Side-chain swaps in an antibody against a Bacillaceae DUF2922 protein

The target was a DUF2922 domain-containing protein from Bacillaceae: MKTLELQFLTQDNKTVRVAVDEPAEPIDTVKVKNAMAQMLGSGVLVSSSGAALSSVKGARLIEQNITEYTLA

The starting binder was an antibody Fv: VH: QITLKESGPTLVKPTQTLTLTCTFSGFSRSSSLSWDSWIRQPPGKALEWLALILPENMKANNPSLKSRLTVTKDTSKNQVVLTMTNMDPVDTATYYCARSDLLTNSEYWGQGTLVTVSS VL: DIQMTQSPSSLSTSVGDRVTITCRASQGVNKWLAWYQQKPGKAPKLLIYEASKLQSGVASRFSGSGSGTDFTFTISSLQPEDVATYFCQQYYGGSWTFGQGTKLEIK

Backbone model:
């Protein structure tokens, strides 16, 4: 299972993460950059705590592999 | 097939509160980065954006109406809800919901619902 | 609010003609400008996003250009099915606003 995590900084210098589960691959970094720029440039978005977004921090693709062990 | 449907009252009296629900249905990818928006259009007039909501409860209201508007999202029901207080005859319009995916640039609109505000 | 001034308000022309519609923003909106088509009784349909990018499934006769404050929408060769009202919309700052529309008819 893969997750594309978009990371922003708020005006109070905290990190806000927006997750996109099972993103289309390969990741088109131009589209990601444009989407994040659009979100930031809109000037209307605030985090759940009410702080406005101030800059793009980054983006990452997270792959999680889980191995289950039965312990009898 | 993805569809959006606006539901709620079609006739509202002045001063009452309007509540509209947008229901998203059809095949959905498990994830998208999307803006869900409410837009209205008075008969014969320009479109007016009302509000939007994103994942992580990021949202915005049109500043000229912001004290009257509340937008919420219920992902378990695939619904976005608009509440607009103190309705007036000038608020008579067709109300649309829309979803814009920022990564794919796909955009979907509901058919719209006419809300008439009169005594 | 960013005001969107659209010109002309109405236009009547012939099949095959080139159609040009302009949109001016009262403040810079970078490339965050869209063009919509709306037929009577229907929801708007997105044609152009990011000022100049053609939406998937939209005919190539439609195009957009511009950035900042001055934007142009063009239909290179008008077809009968293009009779509609066309709007610009900025989605840059504060409150997203639409132009008043241009009603396009065929002579």
């Amino acid at each position: 299972m893969k997750t594309l995590e978009l990371q922003f900084l708020t005006q109070d210098n905290k990190t806000v993460r927006v997750a996109v589960d099972e993103p289309a691959e390969p990741i088109d970094t131009v589209k990601v950059k444009n989407a994040m720029a659009q979100m930031l440039g809109s000037g209307v978005l605030v985090s759940s705590s009410g702080a406005a977004l101030s800059s793009v921090k980054g983006a990452r693709l997270i792959e999680q592999n889980i191995t289950e062990y039965t312990l009898a | 097939q993805i569809t959006l449907k606006e539901s709620g009252p079609t006739l509202v009296k002045p001063t009452q509160t309007l509540t509209l629900t947008c229901t998203f249905s059809g095949f959905s990818r498990s994830s998208s980065l999307s803006w869900d928006s409410w837009i209205r259009q008075p008969p014969g007039k320009a479109l007016e954006w009302l509000a939007l909501i994103l994942p992580e409860n990021m949202k915005a209201n049109n500043p000229s109406l912001k004290s009257r508007l509340t937008v919420t999202k219920d992902t378990s029901k695939n619904q976005v809800v608009l509440t607009m207080t103190n309705m007036d005859p000038v608020d008579t319009a067709t109300y649309y919901c829309a979803r814009s995916d920022l990564l794919t640039n796909s955009e979907y609109w509901g058919q719209g619902t006419l809300v008439t505000v009169s005594s | 609010d960013i005001q969107m001034t659209q010109s002309p308000s109405s236009l009547s022309t012939s099949v095959g003609d080139r159609v040009t519609i302009t949109c001016r923003a009262s403040q810079g909106v970078n490339k965050w400008l869209a063009w919509y088509q709306q037929k009577p009784g229907k929801a708007p349909k997105l044609l152009i996003y990011e000022a100049s990018k053609l939406q998937s499934g939209v005919a190539s006769r439609f195009s957009g250009s511009g950035s900042g404050t001055d934007f142009t929408f063009t239909i290179s060769s008008l077809q009968p099915e293009d009779v509609a009202t066309y709007f610009c919309q900025q989605y840059y700052g504060g409150s997203w606003t639409f132009g008043q529309g241009t009603k396009l008819e065929i002579k």

The site combined a target helix bearing Val32, Ala35, Gln38, Met39 and Ser42, the following loop with Val44 and Leu45, and strand residues including Leu6, Val18 and Val20. The heavy chain covered the mostly hydrophobic part, while the light chain met target Gln38 and Ser42. Antibody residues are labelled heavy or light and numbered sequentially along each chain.

All structures, and all verdicts on stronger, weaker or unchanged binding, came from computation rather than experiment. Each mutant was built from and compared with the template, the best design up to that point.

Heavy S31N replaced a serine that lay against target Val20 and Asp21 and hydrogen-bonded to the Asp21 backbone. Predicted binding was about the same, and the template stayed. The asparagine made a backbone hydrogen bond with target Glu22, so one polar contact may have stood in for another.

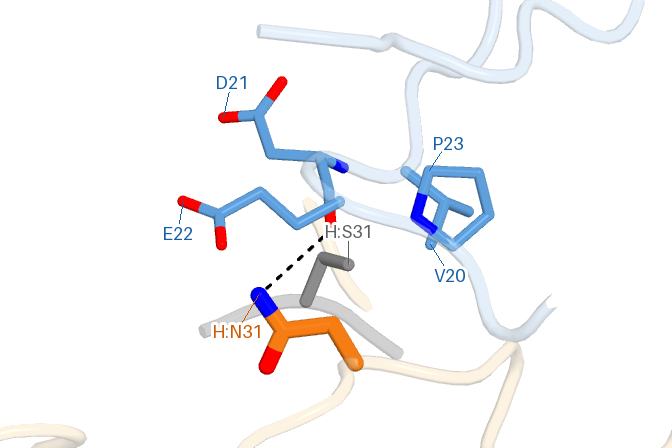
Heavy S31N near target Val20, Asp21, Glu22 and Pro23, with the old side chain gray, the new one orange and target residues blue. Throughout, dashed lines are the polar contacts of just the one model drawn; the text goes by what most predictions agree on, which may be fewer bonds.

Heavy S31T added a methyl group to that same serine. Again the prediction hardly moved, and the swap was set aside. Threonine held no steady contact, suggesting that the serine's contacts contributed little.

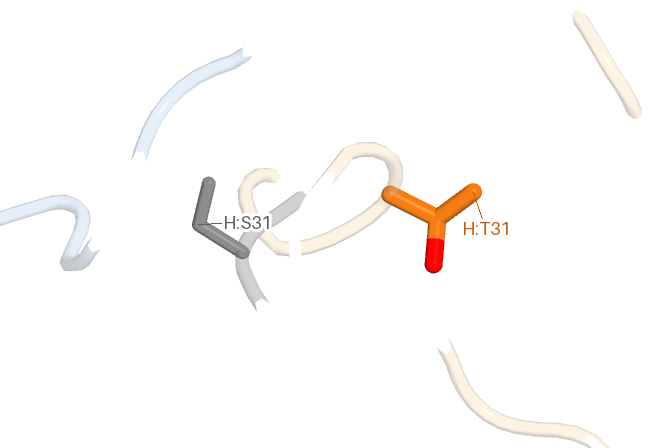
Heavy S31T, with the old binder laid onto the new pose and no target residue close enough to draw.

Heavy L54Y + light G94V altered a leucine resting on target Met39 and Leu45 and a glycine whose backbone bonded to that of target Ser42. The mutant was predicted to bind more weakly and was dropped. It could not be placed reliably on the target. Either larger side chain might have crowded the interface, but their effects could not be separated.

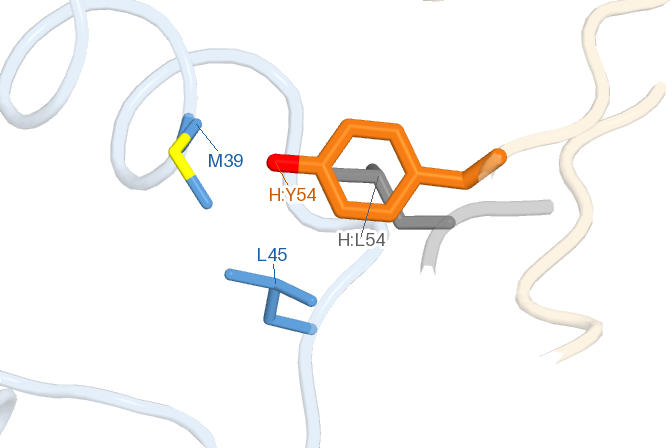
Heavy L54Y with target Met39 and Leu45.

Heavy K59R exchanged a lysine that only grazed target Val44 and Val46. With predicted binding essentially level, lysine stayed. The arginine formed a backbone hydrogen bond with target Val46, and heavy Ala60 reached target Leu45, so extra contacts did not guarantee a better design.

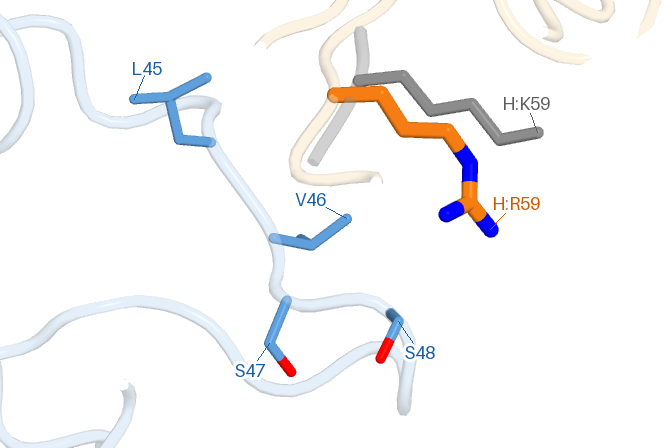
Heavy K59R beside target Leu45, Val46, Ser47 and Ser48.

Heavy A60F put an aromatic ring where alanine sat against target Val44. The result was a predicted loss, and alanine was retained. No dependable pose emerged; the ring was plausibly too large for a space that suited a methyl group.

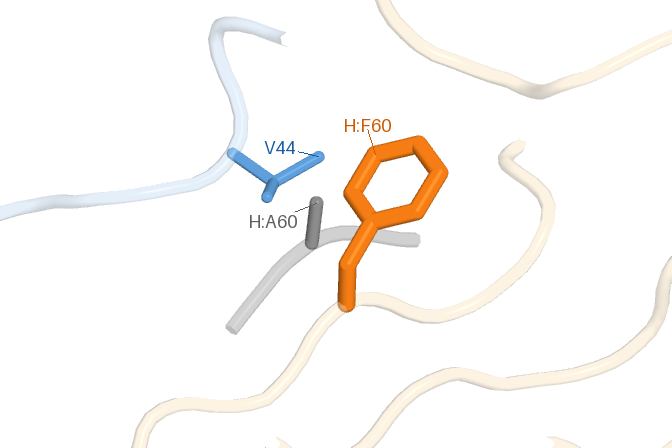
Heavy A60F with target Val44.

Heavy L102N changed a leucine in contact with target Met39. A large predicted loss ruled it out, and the binding pose became uncertain. Asparagine is close to leucine in size but polar, so this position probably depended on hydrophobic contact with the helix.

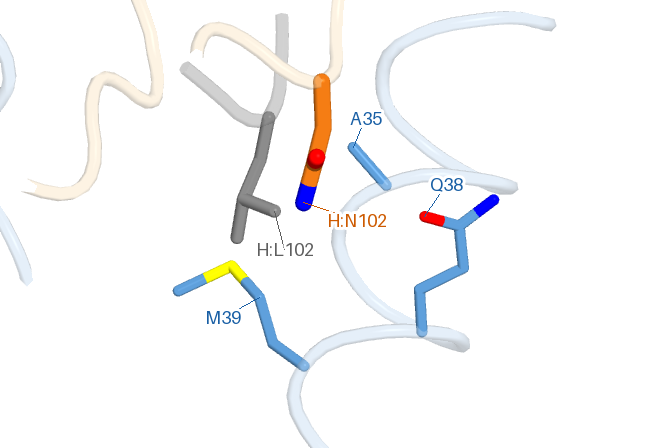
Heavy L102N with target Ala35, Gln38 and Met39.

Light Y91R replaced a tyrosine that leaned on target Gln38. This mutant was predicted to bind more tightly and became the template. Arginine only brushed target Gly41 and Ser42, and light Tyr92 lost its backbone bond to Ser42. However, heavy Trp35, Trp49 and Leu102 gained contacts with target Ser42, Val44 and Ala35, respectively. The benefit may have been indirect, through a better seating of the heavy chain.

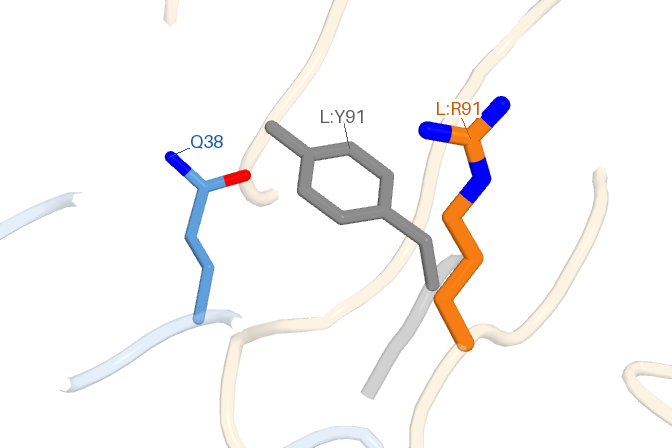
Light Y91R with target Gln38.

Light Y92H changed the neighboring tyrosine, now skimming target Gly41, Ser42 and Gly43. It brought a large predicted gain and was carried forward. Histidine hydrogen-bonded to the target Gly41 backbone, and the heavy Leu102 backbone bonded to target Gln38, although heavy Ser31 and Leu33 lost contacts with target Asp21 and Met39. The smaller polar ring may have suited the exposed backbone at the helix end, at least in this template.

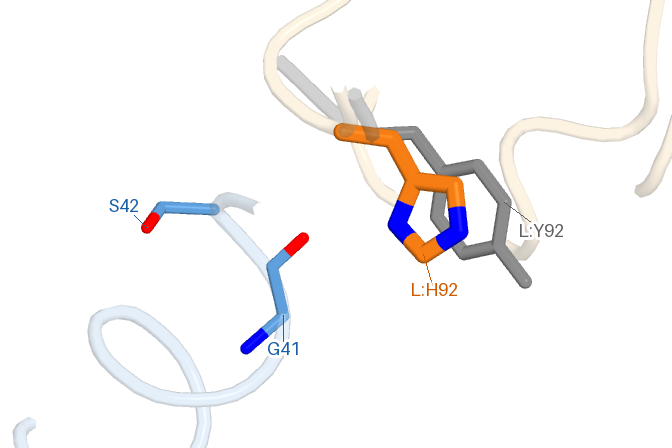
Light Y92H with target Gly41 and Ser42.

Heavy W35E + light W96H replaced two tryptophans. The heavy one lay on target Met39 and Ser42, while the light one touched target Ser42 and Val44 and bonded to the Ser42 backbone. Predicted binding was little changed, and neither swap was kept. Histidine preserved the light-chain contacts, whereas glutamate found no steady partner and heavy Leu54 lost target Met39. The contacts did not explain why this cost so little.

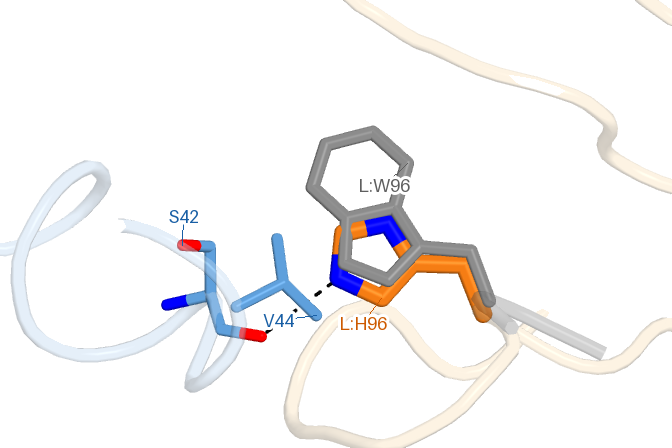
Light W96H, one of the paired swaps, with target Ser42 and Val44.

Heavy S32T modified a serine at the edge of target Val20. The swap was predicted to be neutral and was not adopted. Threonine remained just as peripheral, which may explain the result, though heavy Ser31 and Leu33 regained contact with target Asp21 and Met39.

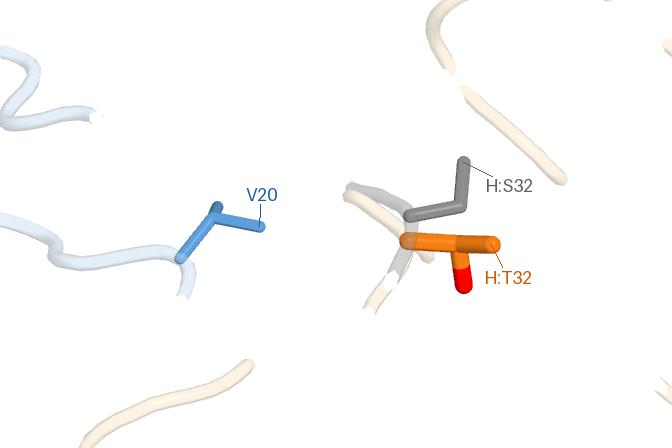
Heavy S32T with target Val20.

Light W96H, now alone, replaced the tryptophan on target Ser42 and Val44. Predicted binding held steady, leaving the template unchanged. Histidine kept both contacts and the bond to the Ser42 backbone, probably because it too offers a flat ring with an NH donor.

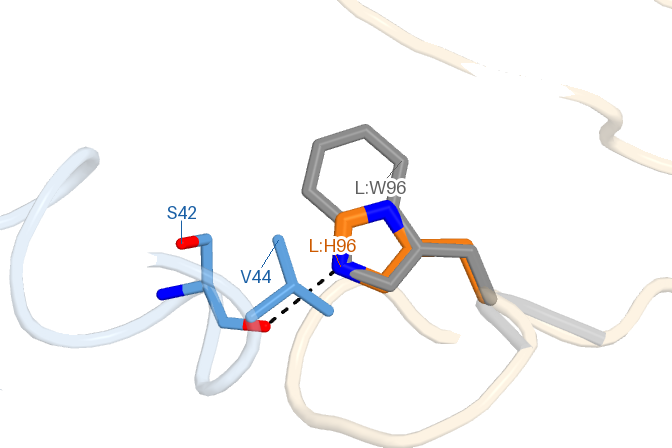
Light W96H alone, with target Ser42 and Val44.

Light G94W added a bulky side chain to a glycine that scarcely reached target Gly43 and Val44. A predicted loss followed, so glycine stayed. Tryptophan engaged those residues no better, and light Gly93 lost its backbone bond with target Ser42. Despite added contacts by heavy Leu33 and Trp35, the light-chain loop seemed to need glycine's small size or flexibility.

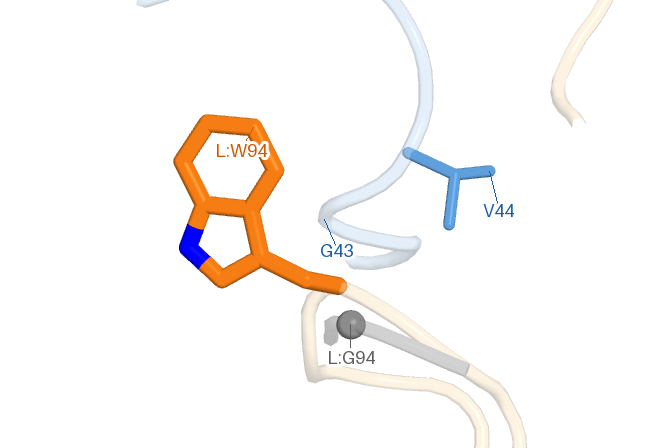
Light G94W with target Gly43 and Val44.

Heavy L33I + E56G changed a leucine touching target Leu6 and Val20 and a glutamate lying against target Ala19. The pair gave a predicted gain and became the template. Isoleucine kept target Leu6 and traded Val20 for Val32 and Ala35, while glycine barely reached target Ala19. Heavy Pro55 took up target Val20, and heavy Ser31 gained a backbone bond with target Ala24. Bridging strand and helix may have helped, as might removing a charge near hydrophobic surface, but neither swap was tested alone.

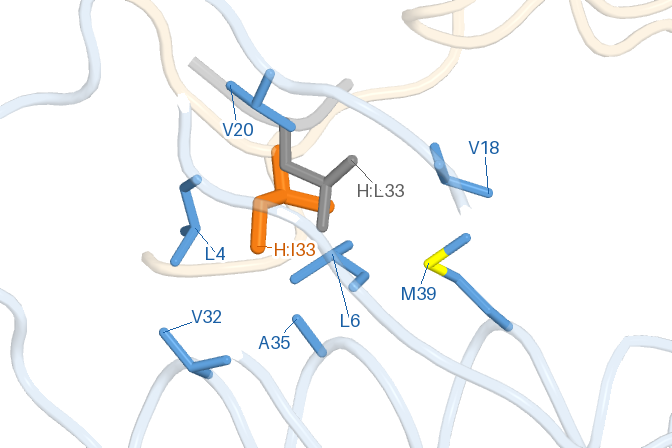
Heavy L33I among target Leu6, Val20, Val32, Ala35 and their neighbors.

Heavy A60E introduced a charge at the alanine facing target Val44. The mutant was predicted to bind more weakly and was discarded. Glutamate still touched Val44 and the light chain gained two backbone bonds, but heavy Leu54 and Leu102 lost target Met39, and heavy Met58 lost target Val18. The longer side chain probably displaced nearby hydrophobic packing.

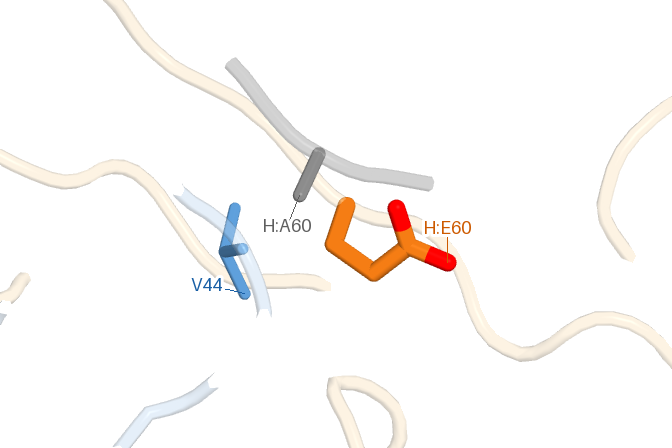
Heavy A60E with target Val44.

Heavy A60L offered target Val44 a larger hydrophobic partner in place of the same alanine. This too was a predicted loss and was not kept. Leucine touched Val44, but heavy Leu54 shifted from target Met39 to Val44, heavy Pro55 moved from target Val20 to Met39, and heavy Met58 lost target Val18. With aromatic, acidic and aliphatic replacements all disfavored, size was the likeliest common cause.

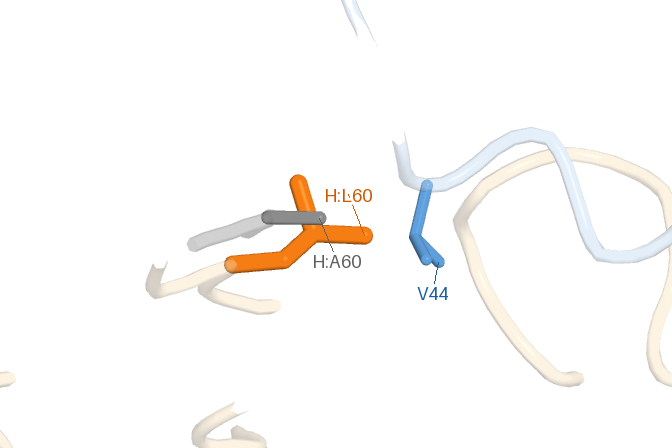
Heavy A60L with target Val44.

Light H92Y restored tyrosine where histidine bonded to the target Gly41 backbone. Predicted binding was about the same, so histidine remained. Tyrosine lost that bond and only skimmed target Gly41, Ser42 and Gly43, while heavy Trp49 gained contact with target Val44. The contacts did not explain why undoing a large predicted gain cost so little; the intervening heavy-chain swaps may have made this position less important.

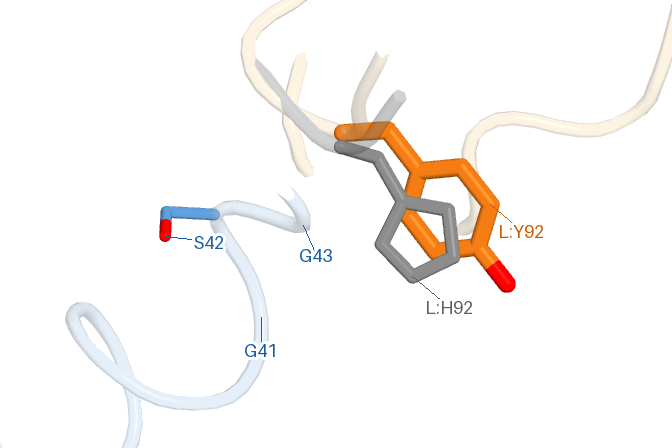
Light H92Y with target Gly41, Ser42 and Gly43.

The best design carried heavy L33I + E56G and light Y91R + Y92H, had a confidently modelled interface, and was predicted to bind far more tightly than the start: VH: QITLKESGPTLVKPTQTLTLTCTFSGFSRSSSISWDSWIRQPPGKALEWLALILPGNMKANNPSLKSRLTVTKDTSKNQVVLTMTNMDPVDTATYYCARSDLLTNSEYWGQGTLVTVSS VL: DIQMTQSPSSLSTSVGDRVTITCRASQGVNKWLAWYQQKPGKAPKLLIYEASKLQSGVASRFSGSGSGTDFTFTISSLQPEDVATYFCQQRHGGSWTFGQGTKLEIK

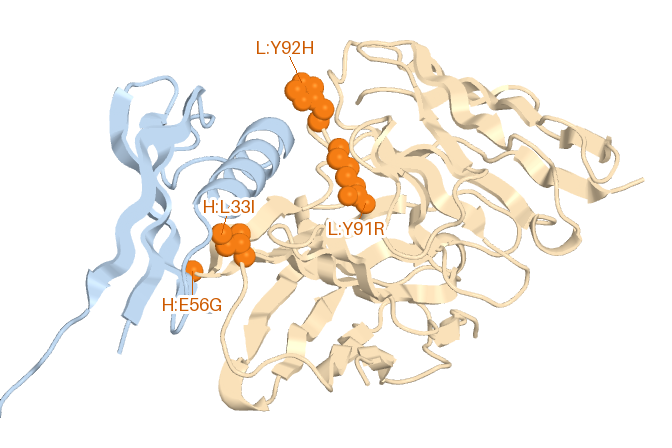
The whole final complex, with the target pale blue, the binder pale orange and side chains that differ from the start as orange spheres.

Overall, the predictions favored a closely fitted hydrophobic heavy-chain surface. Heavy Leu102 covered target Ala35, Gln38 and Met39, heavy Leu54 lay on target Met39 and Leu45, and heavy Ile33, introduced together with Gly56, spanned target Leu6, Val32 and Ala35. Near the helix end they favored arginine over tyrosine at light 91 and accepted either tryptophan or histidine at light 96, bonding to the target Ser42 backbone. Histidine at light 92 reached the target Gly41 backbone, though its advantage depended on the template.

Heavy 31, 32 and 59 tolerated conservative swaps without predicted benefit. The changes to avoid, by these predictions, were a polar side chain in place of heavy Leu102 and added bulk at heavy Ala60 or light Gly94, the small residues facing the target loop around Val44.